Shaping a nanobody against a putative archaeal clock protein

A glutamate projects from a helix on a putative circadian clock protein from Euryarchaeota, placing a negative charge beside a patch of leucines and a tyrosine. That surface is our target, and the binder is a nanobody. All structures and outcomes here are predictions, with no laboratory measurement behind them.

The target sequence, possibly one domain of the protein: MLSGGLPRESICAVIGTYGTGKTTFALQFAYEGLSRGESVIYISLEEREELLRATMAQKGWDPERFGDRFYLLRLDPTDFNLAISSIKSELPALIRSVKASRVIIDPISLFEGLFLDEAARRQEMFRFIEVMRDEACTLVLTSETNTANPEGSRYGLVEYLADTVILLRYVRSAGLTEVHLALEVVKMRRSPHSREIKPFEILEDQIMVYSEASLF

The starting nanobody: ELQLVESGGGLVQAGGSLTVSCAASGFTLSNYLSGWSRQAPGKERELVAMIKKDGSTYYADTVEGRFTISRDNAKNTLYLQMNSLKPEDTAMYYCVAYVRDSSGPIPLPDRYWGQGTQVTVSG

Structure prediction before any mutation:
Amino acid sequence: MLSGGLPRESICAVIGTYGTGKTTFALQFAYEGLSRGESVIYISLEEREELLRATMAQKGWDPERFGDRFYLLRLDPTDFNLAISSIKSELPALIRSVKASRVIIDPISLFEGLFLDEAARRQEMFRFIEVMRDEACTLVLTSETNTANPEGSRYGLVEYLADTVILLRYVRSAGLTEVHLALEVVKMRRSPHSREIKPFEILEDQIMVYSEASLF
Amino acid sequence: ELQLVESGGGLVQAGGSLTVSCAASGFTLSNYLSGWSRQAPGKERELVAMIKKDGSTYYADTVEGRFTISRDNAKNTLYLQMNSLKPEDTAMYYCVAYVRDSSGPIPLPDRYWGQGTQVTVSG
């Protein structure tokens, strides 16, 4: 649902702590594209195959139904040179080869973490984003939050590079007895957006945002 | 067990030709996207040619018109014919396939690499 509202050929950062639905959001974005006949590339940098499989099973997602339109690259971030080349060189070529319209990197923070020097990290991320802007695809980058700034990304970079920034978090209701999953659009360069915090749920077959506002 | 084994690399003079091959076992190559990447010393690995299930192809700009990817389905083997070779084509050449991993209850597509074959182009 939400993934269908993102500006086409843009870069979206999805930031949140563990358990706030970043991977589910990214998979919903992928599934929406596949359901529309698009080709999708999903880059996974974490060993969370059980979560990916469970989420896809809940949605009734059968990769065989989508044929050769879904491409998963499971990267090992401890293999530094291969992980770097996969994202910087293989990914653009694969996008062009299969004419992918949606690309996900989940999470981009593990790619960023490959660069120990902060200046090098900034430079490489800027170059990567410039390369991706030349591709005719919509890019979703997920990131953990920064422990020192829970509303920012792990390394403080993607929120400045992306066109759209979405924050997923838990919020406490006014009654202090419930904690709810919430979504906030904190930046959207290409269209108007609401700064209101929107409650959402992770349902068996989708993410549901409880709002009349058009956020996406 | 899924395996990709490259062969046919070697030393060739600039302007020459060479064919490298990749034998696949444990899966049917023609059912999946496959191709060739290369990595020159000190450079990042780059994807140079792909062939899709339906037989359509992709080439990187740096090799377009000089390299030809093909597949022999009966031999389960992928080929890269390299013509008009240049010193900058010197690299380790890797076969890649994007194969559905069937180890879990829902198969996930993933990629598999061979060990590579060295192509050296002398000027």
């Amino acid at each position: 649902m939400l993934s269908g509202g993102l500006p086409r050929e843009s870069i979206c950062a999805v930031i949140g702590t563990y358990g706030t639905g970043k991977t589910t959001f990214a998979l919903q974005f992928a599934y929406e594209g596949l359901s529309r006949g698009e080709s999708v590339i999903y880059i996974s940098l974490e060993e969370r195959e059980e979560l990916l499989r469970a989420t896809m099973a809940q949605k009734g997602w059968d990769p065989e139904r989508f044929g050769d339109r879904f491409y998963l690259l499971r990267l090992d971030p401890t293999d530094f040179n291969l992980a770097i080349s996969s994202i910087k060189s293989e990914l653009p070529a694969l996008i062009r080869s299969v004419k992918a319209s949606r690309v996900i990197i989940d999470p981009i923070s593990l790619f960023e973490g490959l660069f120990l020097d902060e200046a090098a990290r900034r430079q490489e991320m800027f170059r990567f984003i410039e390369v991706m802007r030349d591709e005719a695809c919509t890019l979703v980058l997920t990131s953990e939050t920064n422990t020192a700034n829970p509303e920012g990304s792990r390394y403080g970079l993607v929120e400045y590079l992306a066109d759209t920034v979405i924050l997923l978090r838990y919020v406490r209701s006014a009654g202090l007895t419930e904690v709810h999953l919430a979504l906030e659009v904190v930046k959207m360069r290409r269209s108007p957006h609401s700064r209101e915090i929107k409650p959402f749920e992770i349902l068996e077959d989708q993410i549901m945002v409880y709002s009349e506002a058009s956020l996406f | 067990e899924l395996q990709l084994v490259e062969s046919g690399g070697g030393l060739v003079q600039a302007g020459g030709s060479l064919t490298v091959s990749c034998a696949a076992s444990g899966f049917t190559l023609s059912n999946y996207l496959s191709g060739w990447s290369r990595q020159a010393p000190g450079k990042e690995r780059e994807l140079v040619a792909m062939i899709k299930k339906d037989g359509s192809t992709y080439y990187a700009d740096t090799v377009e018109g000089r390299f030809t990817i093909s597949r022999d389905n009966a031999k389960n083997t992928l080929y890269l014919q390299m013509n008009s070779l240049k010193p900058e084509d010197t690299a380790m050449y890797y076969c890649v396939a994007y194969v559905r991993d069937s180890s879990g209850p829902i198969p996930l597509p993933d990629r598999y690499w061979g060990q590579g074959t060295q192509v050296t182009v002398s000027g």

Numbering runs sequentially along each chain, without an antibody scheme. At the outset, that glutamate, target Glu90, meets Tyr98 and Arg111 of the binder's long CDR3 loop, while CDR2 and framework residues lie along the same helical surface. Each step makes substitutions in the template, the best nanobody so far, and only a favorable step is carried forward.

What happens with Lys52Arg/Ile106Val/Arg111Ile? The combination is computed to be unfavorable. Arg52 in CDR2 gains a hydrogen bond to the backbone of target Ser97, but in CDR3, Val106 no longer reaches target Met56, and Ile111 gives up the salt bridge to Glu90 and the hydrogen bond to target Ser86. In this template, the losses may outweigh the gains.

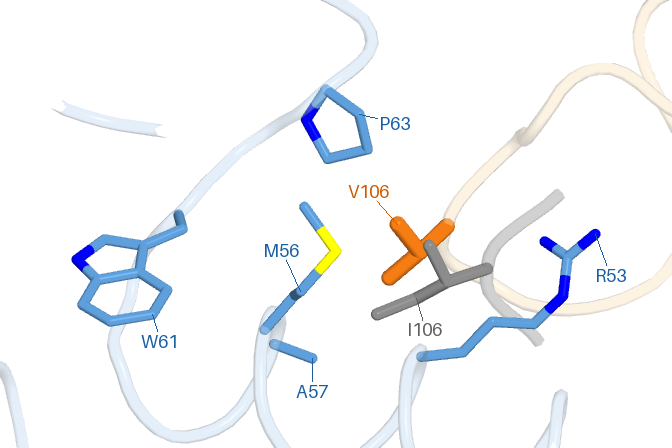
Ile106Val near target Arg53, Met56 and Pro63, with the old side chain gray, the new one orange and target residues blue. Here and below, any dashes link polar atoms that lie close in one sampled model; the text goes by what most predictions agree on, which may be fewer bonds.

How does Pro107Gly/Arg111Ile fare? It is computed to be strongly unfavorable, and the nanobody cannot be placed reliably. Glycine may loosen CDR3 just as the loop loses its charge pairing with target Glu90.

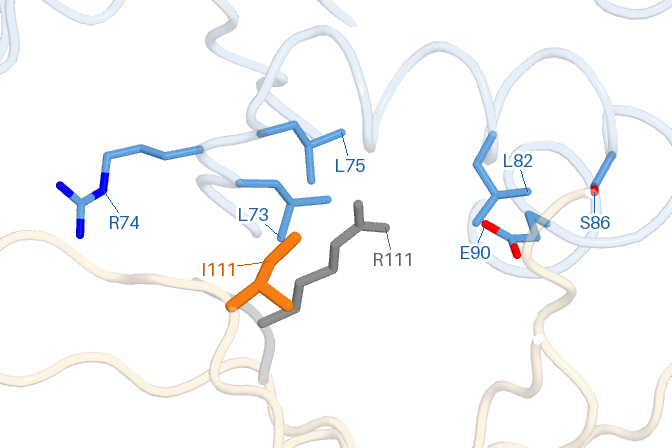
Arg111Ile near target Leu73, Ser86 and Glu90.

What about Lys53His/Arg111Trp? The computed effect is unfavorable. His53 in CDR2 hydrogen bonds to target Asp68, and Trp111 rests against target Leu73 and Leu94. However, Glu90 loses both its salt bridge and its hydrogen bond from binder Tyr98, which the new contacts apparently do not repay.

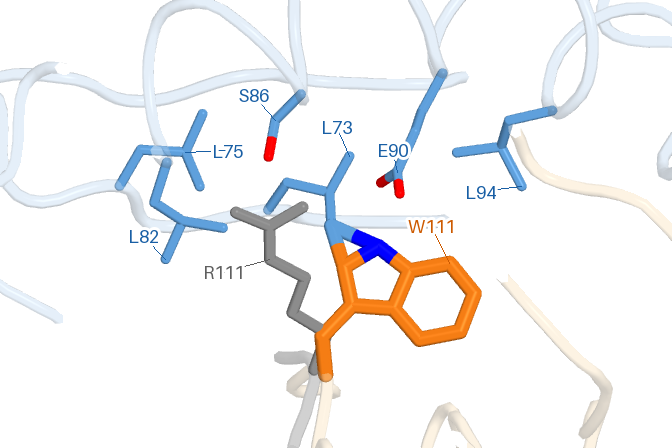
Arg111Trp among target Leu73, Glu90 and Leu94.

What does Leu33Tyr/Arg100Asn/Gly104Glu do? This step is computed to be strongly unfavorable, leaving no trustworthy arrangement of the complex. It enlarges the CDR1 residue touching target Tyr71, removes the CDR3 charge paired with target Glu64 and Asp68, and replaces a flexible glycine. Any of these could matter.

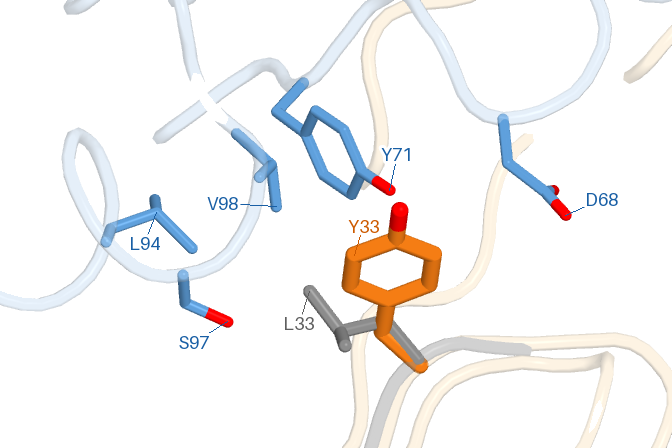
Leu33Tyr laid onto the earlier pose, near target Tyr71 and Val98.

And Tyr98Leu/Arg100Gln? The prediction is strongly unfavorable, with the binding mode unresolved. Leucine lacks the hydroxyl that bonded to target Glu90, and neutral glutamine cannot form salt bridges with target Glu64 and Asp68, so CDR3 may lose its hold in either place.

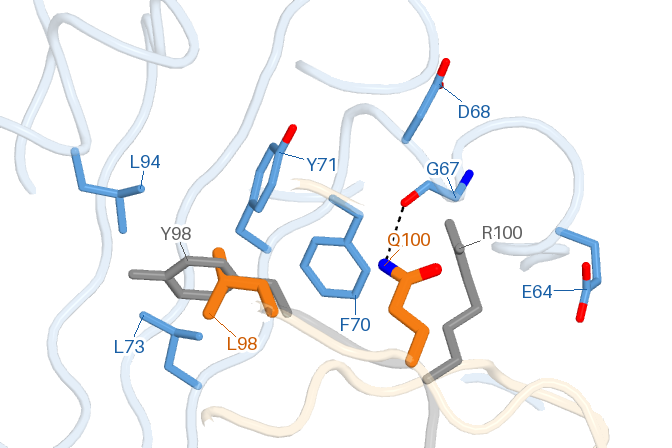
Tyr98Leu/Arg100Gln with target Glu64, Asp68, Tyr71 and Leu73.

What comes of Ile106Trp/Pro109Glu? The pair is computed to be neutral, so the template stays. Trp106 trades target Ala57 and Pro63 for Leu72, while Glu109 touches target Tyr71 and pairs its backbone with Leu72. The exchanges seem to balance.

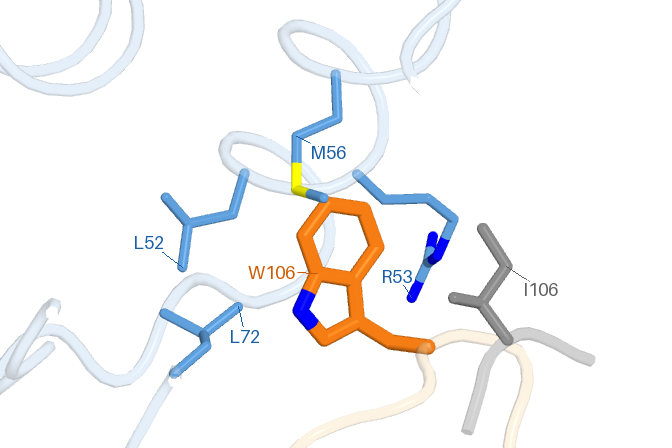
Ile106Trp near target Arg53, Met56 and Leu72, with the old binder laid onto the new pose.

Where does Ser103Arg/Arg111Lys lead? It is computed to be strongly unfavorable, and no dependable complex emerges. Ser103 in CDR3 had no lasting contact, and lysine keeps the charge that faced target Glu90, so the contacts offer no clear explanation.

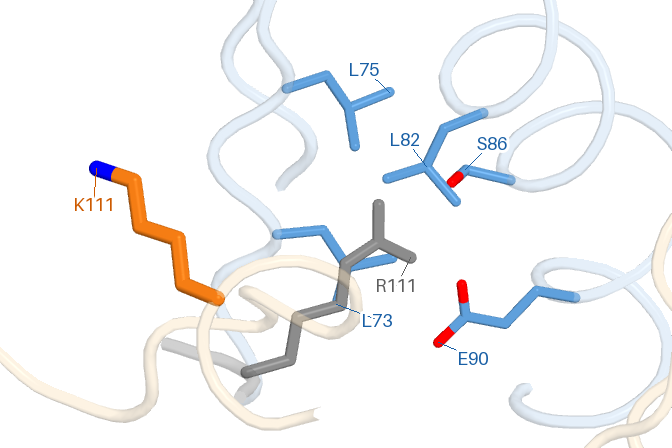
Arg111Lys laid onto the earlier pose, near target Ser86 and Glu90.

What does Leu108Phe do? It is computed to be favorable and enters the template. This CDR3 leucine lay against target Arg53, Met56 and Leu72. The ring keeps Met56 and reaches target Trp61, Pro63, Phe66 and Phe70, suggesting that a broad, flat side chain suits this largely nonpolar surface.

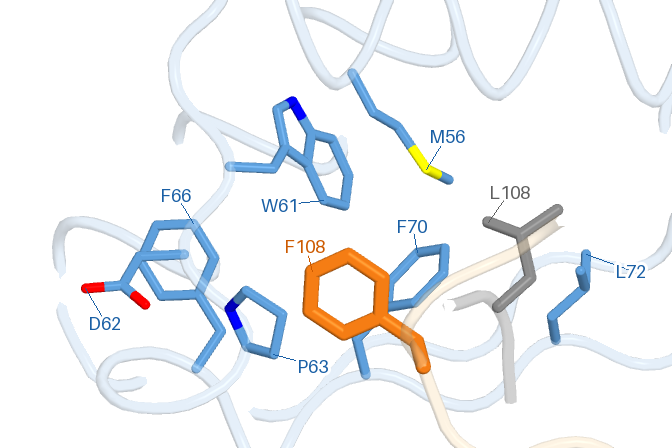
Leu108Phe among target Met56, Trp61, Phe66 and Phe70.

How about Tyr58Trp/Pro109Ile? The computed effect is favorable, and both substitutions are kept. Trp58 in CDR2 covers target Ala93, Arg96 and Ser97, as tyrosine did. Ile109 retains a backbone hydrogen bond with target Leu72 and adds nonpolar contact with Tyr71 and Leu73 on that strand, though either substitution could be responsible. In the new template, binder Phe108 sits against target Glu49, Leu52, Leu72 and Arg74.

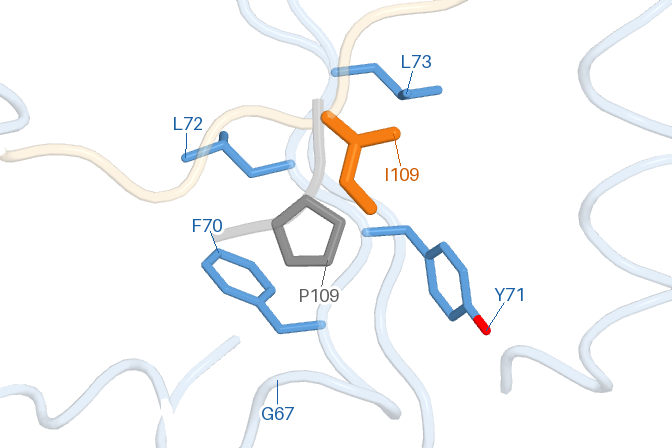
Pro109Ile beside target Tyr71, Leu72 and Leu73.

What follows from Phe108Trp/Arg111Tyr? The prediction is essentially unchanged. Trp108 touches more of the target and hydrogen bonds to its Glu49, while Tyr111 replaces the salt bridge to target Glu90 with a hydrogen bond. Gain and loss may cancel.

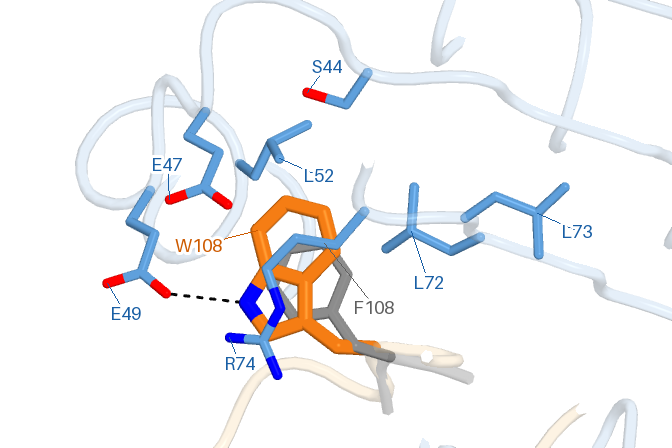
Phe108Trp near target Glu49, Leu52, Leu72 and Arg74.

How does Tyr98Asn/Phe108Val fare? It is computed to be strongly unfavorable, with the nanobody's position left uncertain. Two rings give way to short side chains, which probably cannot cover target Leu73 and Leu94 at one site or Leu52 and Leu72 at the other.

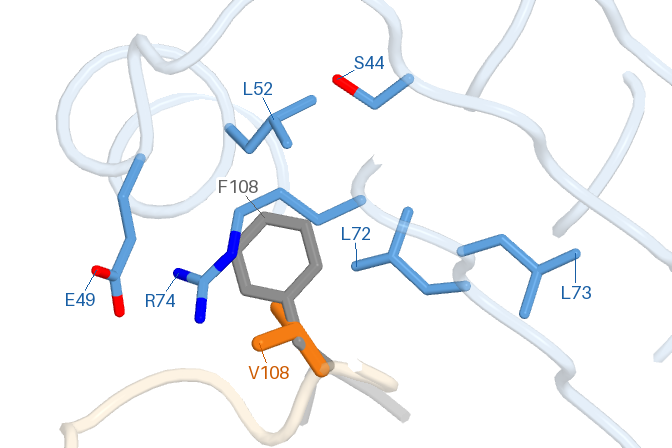
Phe108Val near target Leu52, Leu72 and Arg74.

What about Pro105Glu? This substitution is computed to be neutral. The CDR3 glutamate leans on target Arg53, as proline did, and adds a salt bridge, perhaps too exposed to water to be worth much.

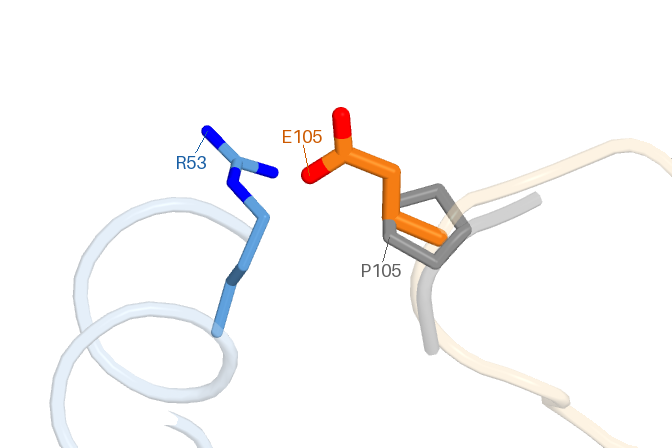
Pro105Glu beside target Arg53.

What happens with Lys52His/Ile109Met/Arg111Tyr? The computed result is level with the template. His52 hydrogen bonds to target Ser97, and Met109 extends the backbone pairing to target Arg74. Losing the salt bridge from Arg111 and the hydrogen bond from Tyr98 to target Glu90 may offset this.

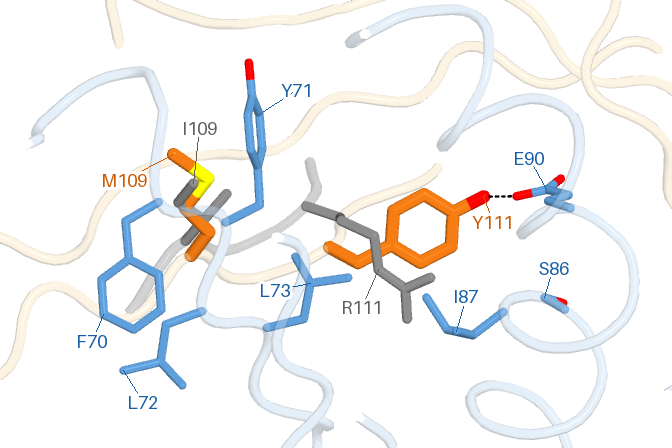
Ile109Met/Arg111Tyr with target Tyr71, Leu73 and Glu90.

And Tyr98Ile/Ile109Met? The pair is computed to be unfavorable. Ile98 keeps target Leu94 but loses Glu90, and neither new side chain reaches target Leu73. Since Met109 appeared in a neutral step, the missing tyrosine is the likelier cause.

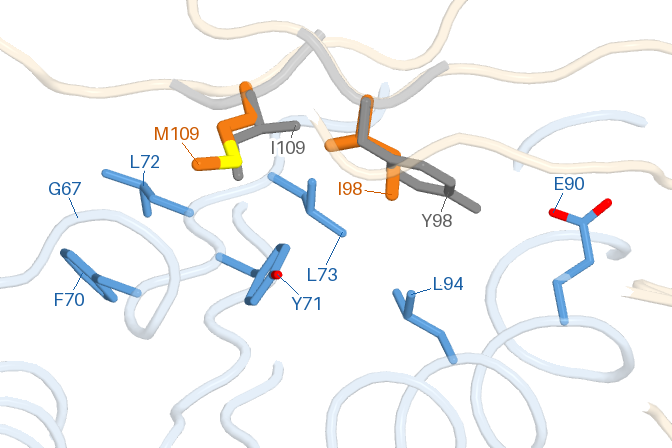
Tyr98Ile/Ile109Met near target Tyr71, Leu73, Glu90 and Leu94.

What comes of Gly104Ser? It makes no appreciable computed difference. Neither residue holds a steady contact with the target, which probably explains the indifference at this CDR3 position.

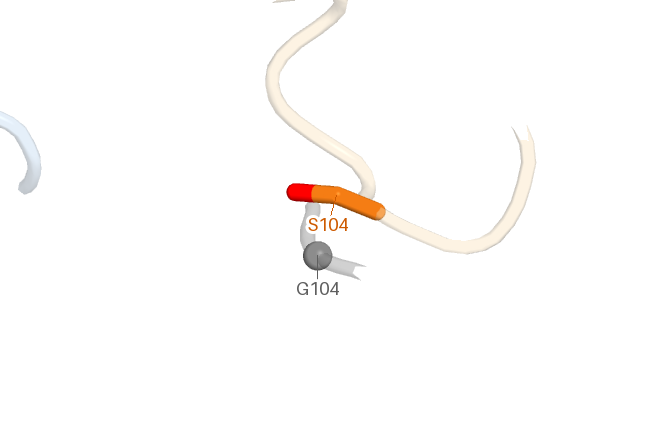
Gly104Ser, with no target residue close enough to draw.

Where does Lys52Arg/Asp101Asn/Phe108His lead? The step is computed to be neutral. Asn101 in CDR3 drops a salt bridge to target Arg74, while His108 hydrogen bonds to that arginine. Arg52 bonds to the backbone of target Arg96 and Ser97 but approaches the target's positive Lys99, so the effects may even out.

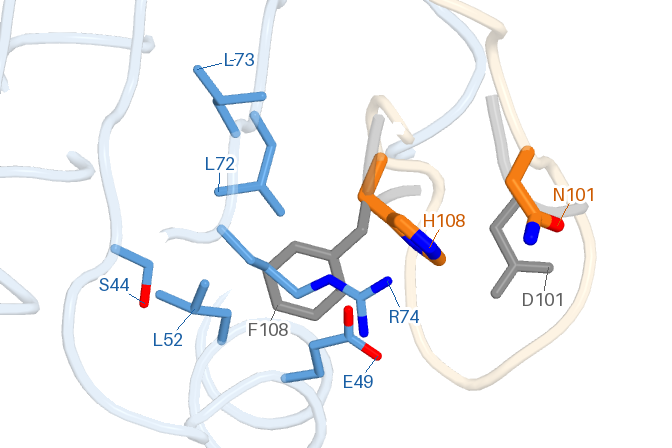
Asp101Asn/Phe108His near target Leu72 and Arg74.

What does Lys53Arg/Ile106Val/Arg111Ile do? It is computed to be favorable and becomes the template. Binder Arg53 settles against target Asp68, which lysine only grazed, and Val106 preserves the contacts with target Glu49, Leu52 and Arg53. Ile111 leaves target Glu90 for Leu75, a natural nonpolar partner. Val106 and Ile111 were part of an unfavorable step earlier, so the repositioned loop or the different CDR2 substitution may make the difference.

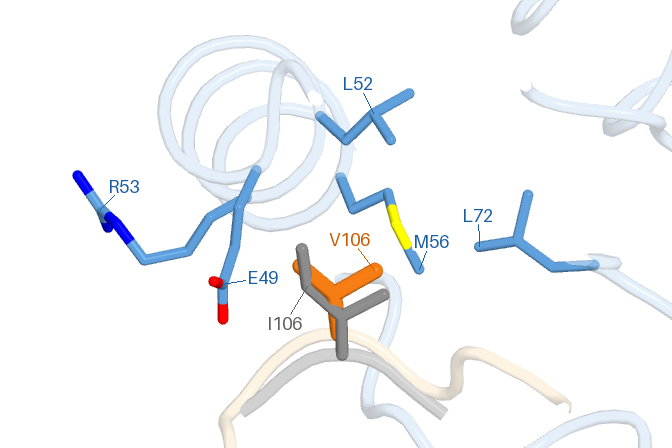
Ile106Val near target Glu49, Leu52 and Arg53.

How about Leu33Trp/Phe108Leu/Ile111Phe? The computed effect is strongly unfavorable, and the binding mode is unclear. Larger side chains may crowd target Tyr71 and Leu75, while Leu108 undoes an earlier gain, but their effects cannot be separated.

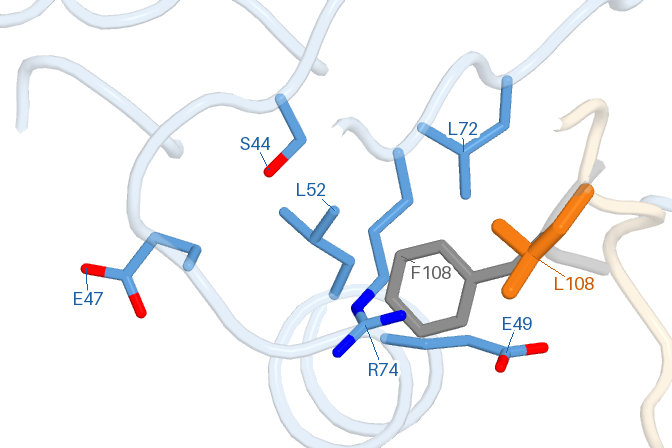
Phe108Leu near target Glu49, Leu52, Leu72 and Arg74.

The best design carries Lys53Arg/Tyr58Trp/Ile106Val/Leu108Phe/Pro109Ile/Arg111Ile. It is computed to be far more favorable than the start, with a confidently modelled interface.

Its sequence: ELQLVESGGGLVQAGGSLTVSCAASGFTLSNYLSGWSRQAPGKERELVAMIKRDGSTWYADTVEGRFTISRDNAKNTLYLQMNSLKPEDTAMYYCVAYVRDSSGPVPFIDIYWGQGTQVTVSG

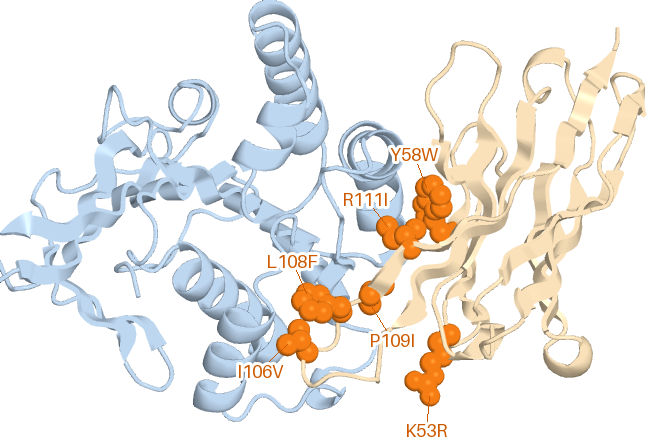
The whole final complex, with the target pale blue, the binder pale orange and the substituted side chains as orange spheres.

The predictions favor a CDR3 that pairs its backbone with the target strand at Leu72 and Arg74 and covers the nonpolar surface around it. On the binder, that means a ring at 108, tyrosine at 98 against target Leu94, and a nonpolar side chain at 109 over target Tyr71 and Leu73. Binder Trp58 and Leu47 lie along the helix, Asp101 and Asp110 pair with target Arg74, and binder Arg53 meets target Asp68.

The predictions argue against combinations that shrink binder Tyr98, enlarge Leu33, neutralize Arg100 or put glycine at 107, although none of these was tried alone. Position 111 depends on its surroundings: isoleucine can replace the salt bridge to target Glu90 in the design where it reaches target Leu75. An added salt bridge or hydrogen bond does not by itself promise better predicted binding.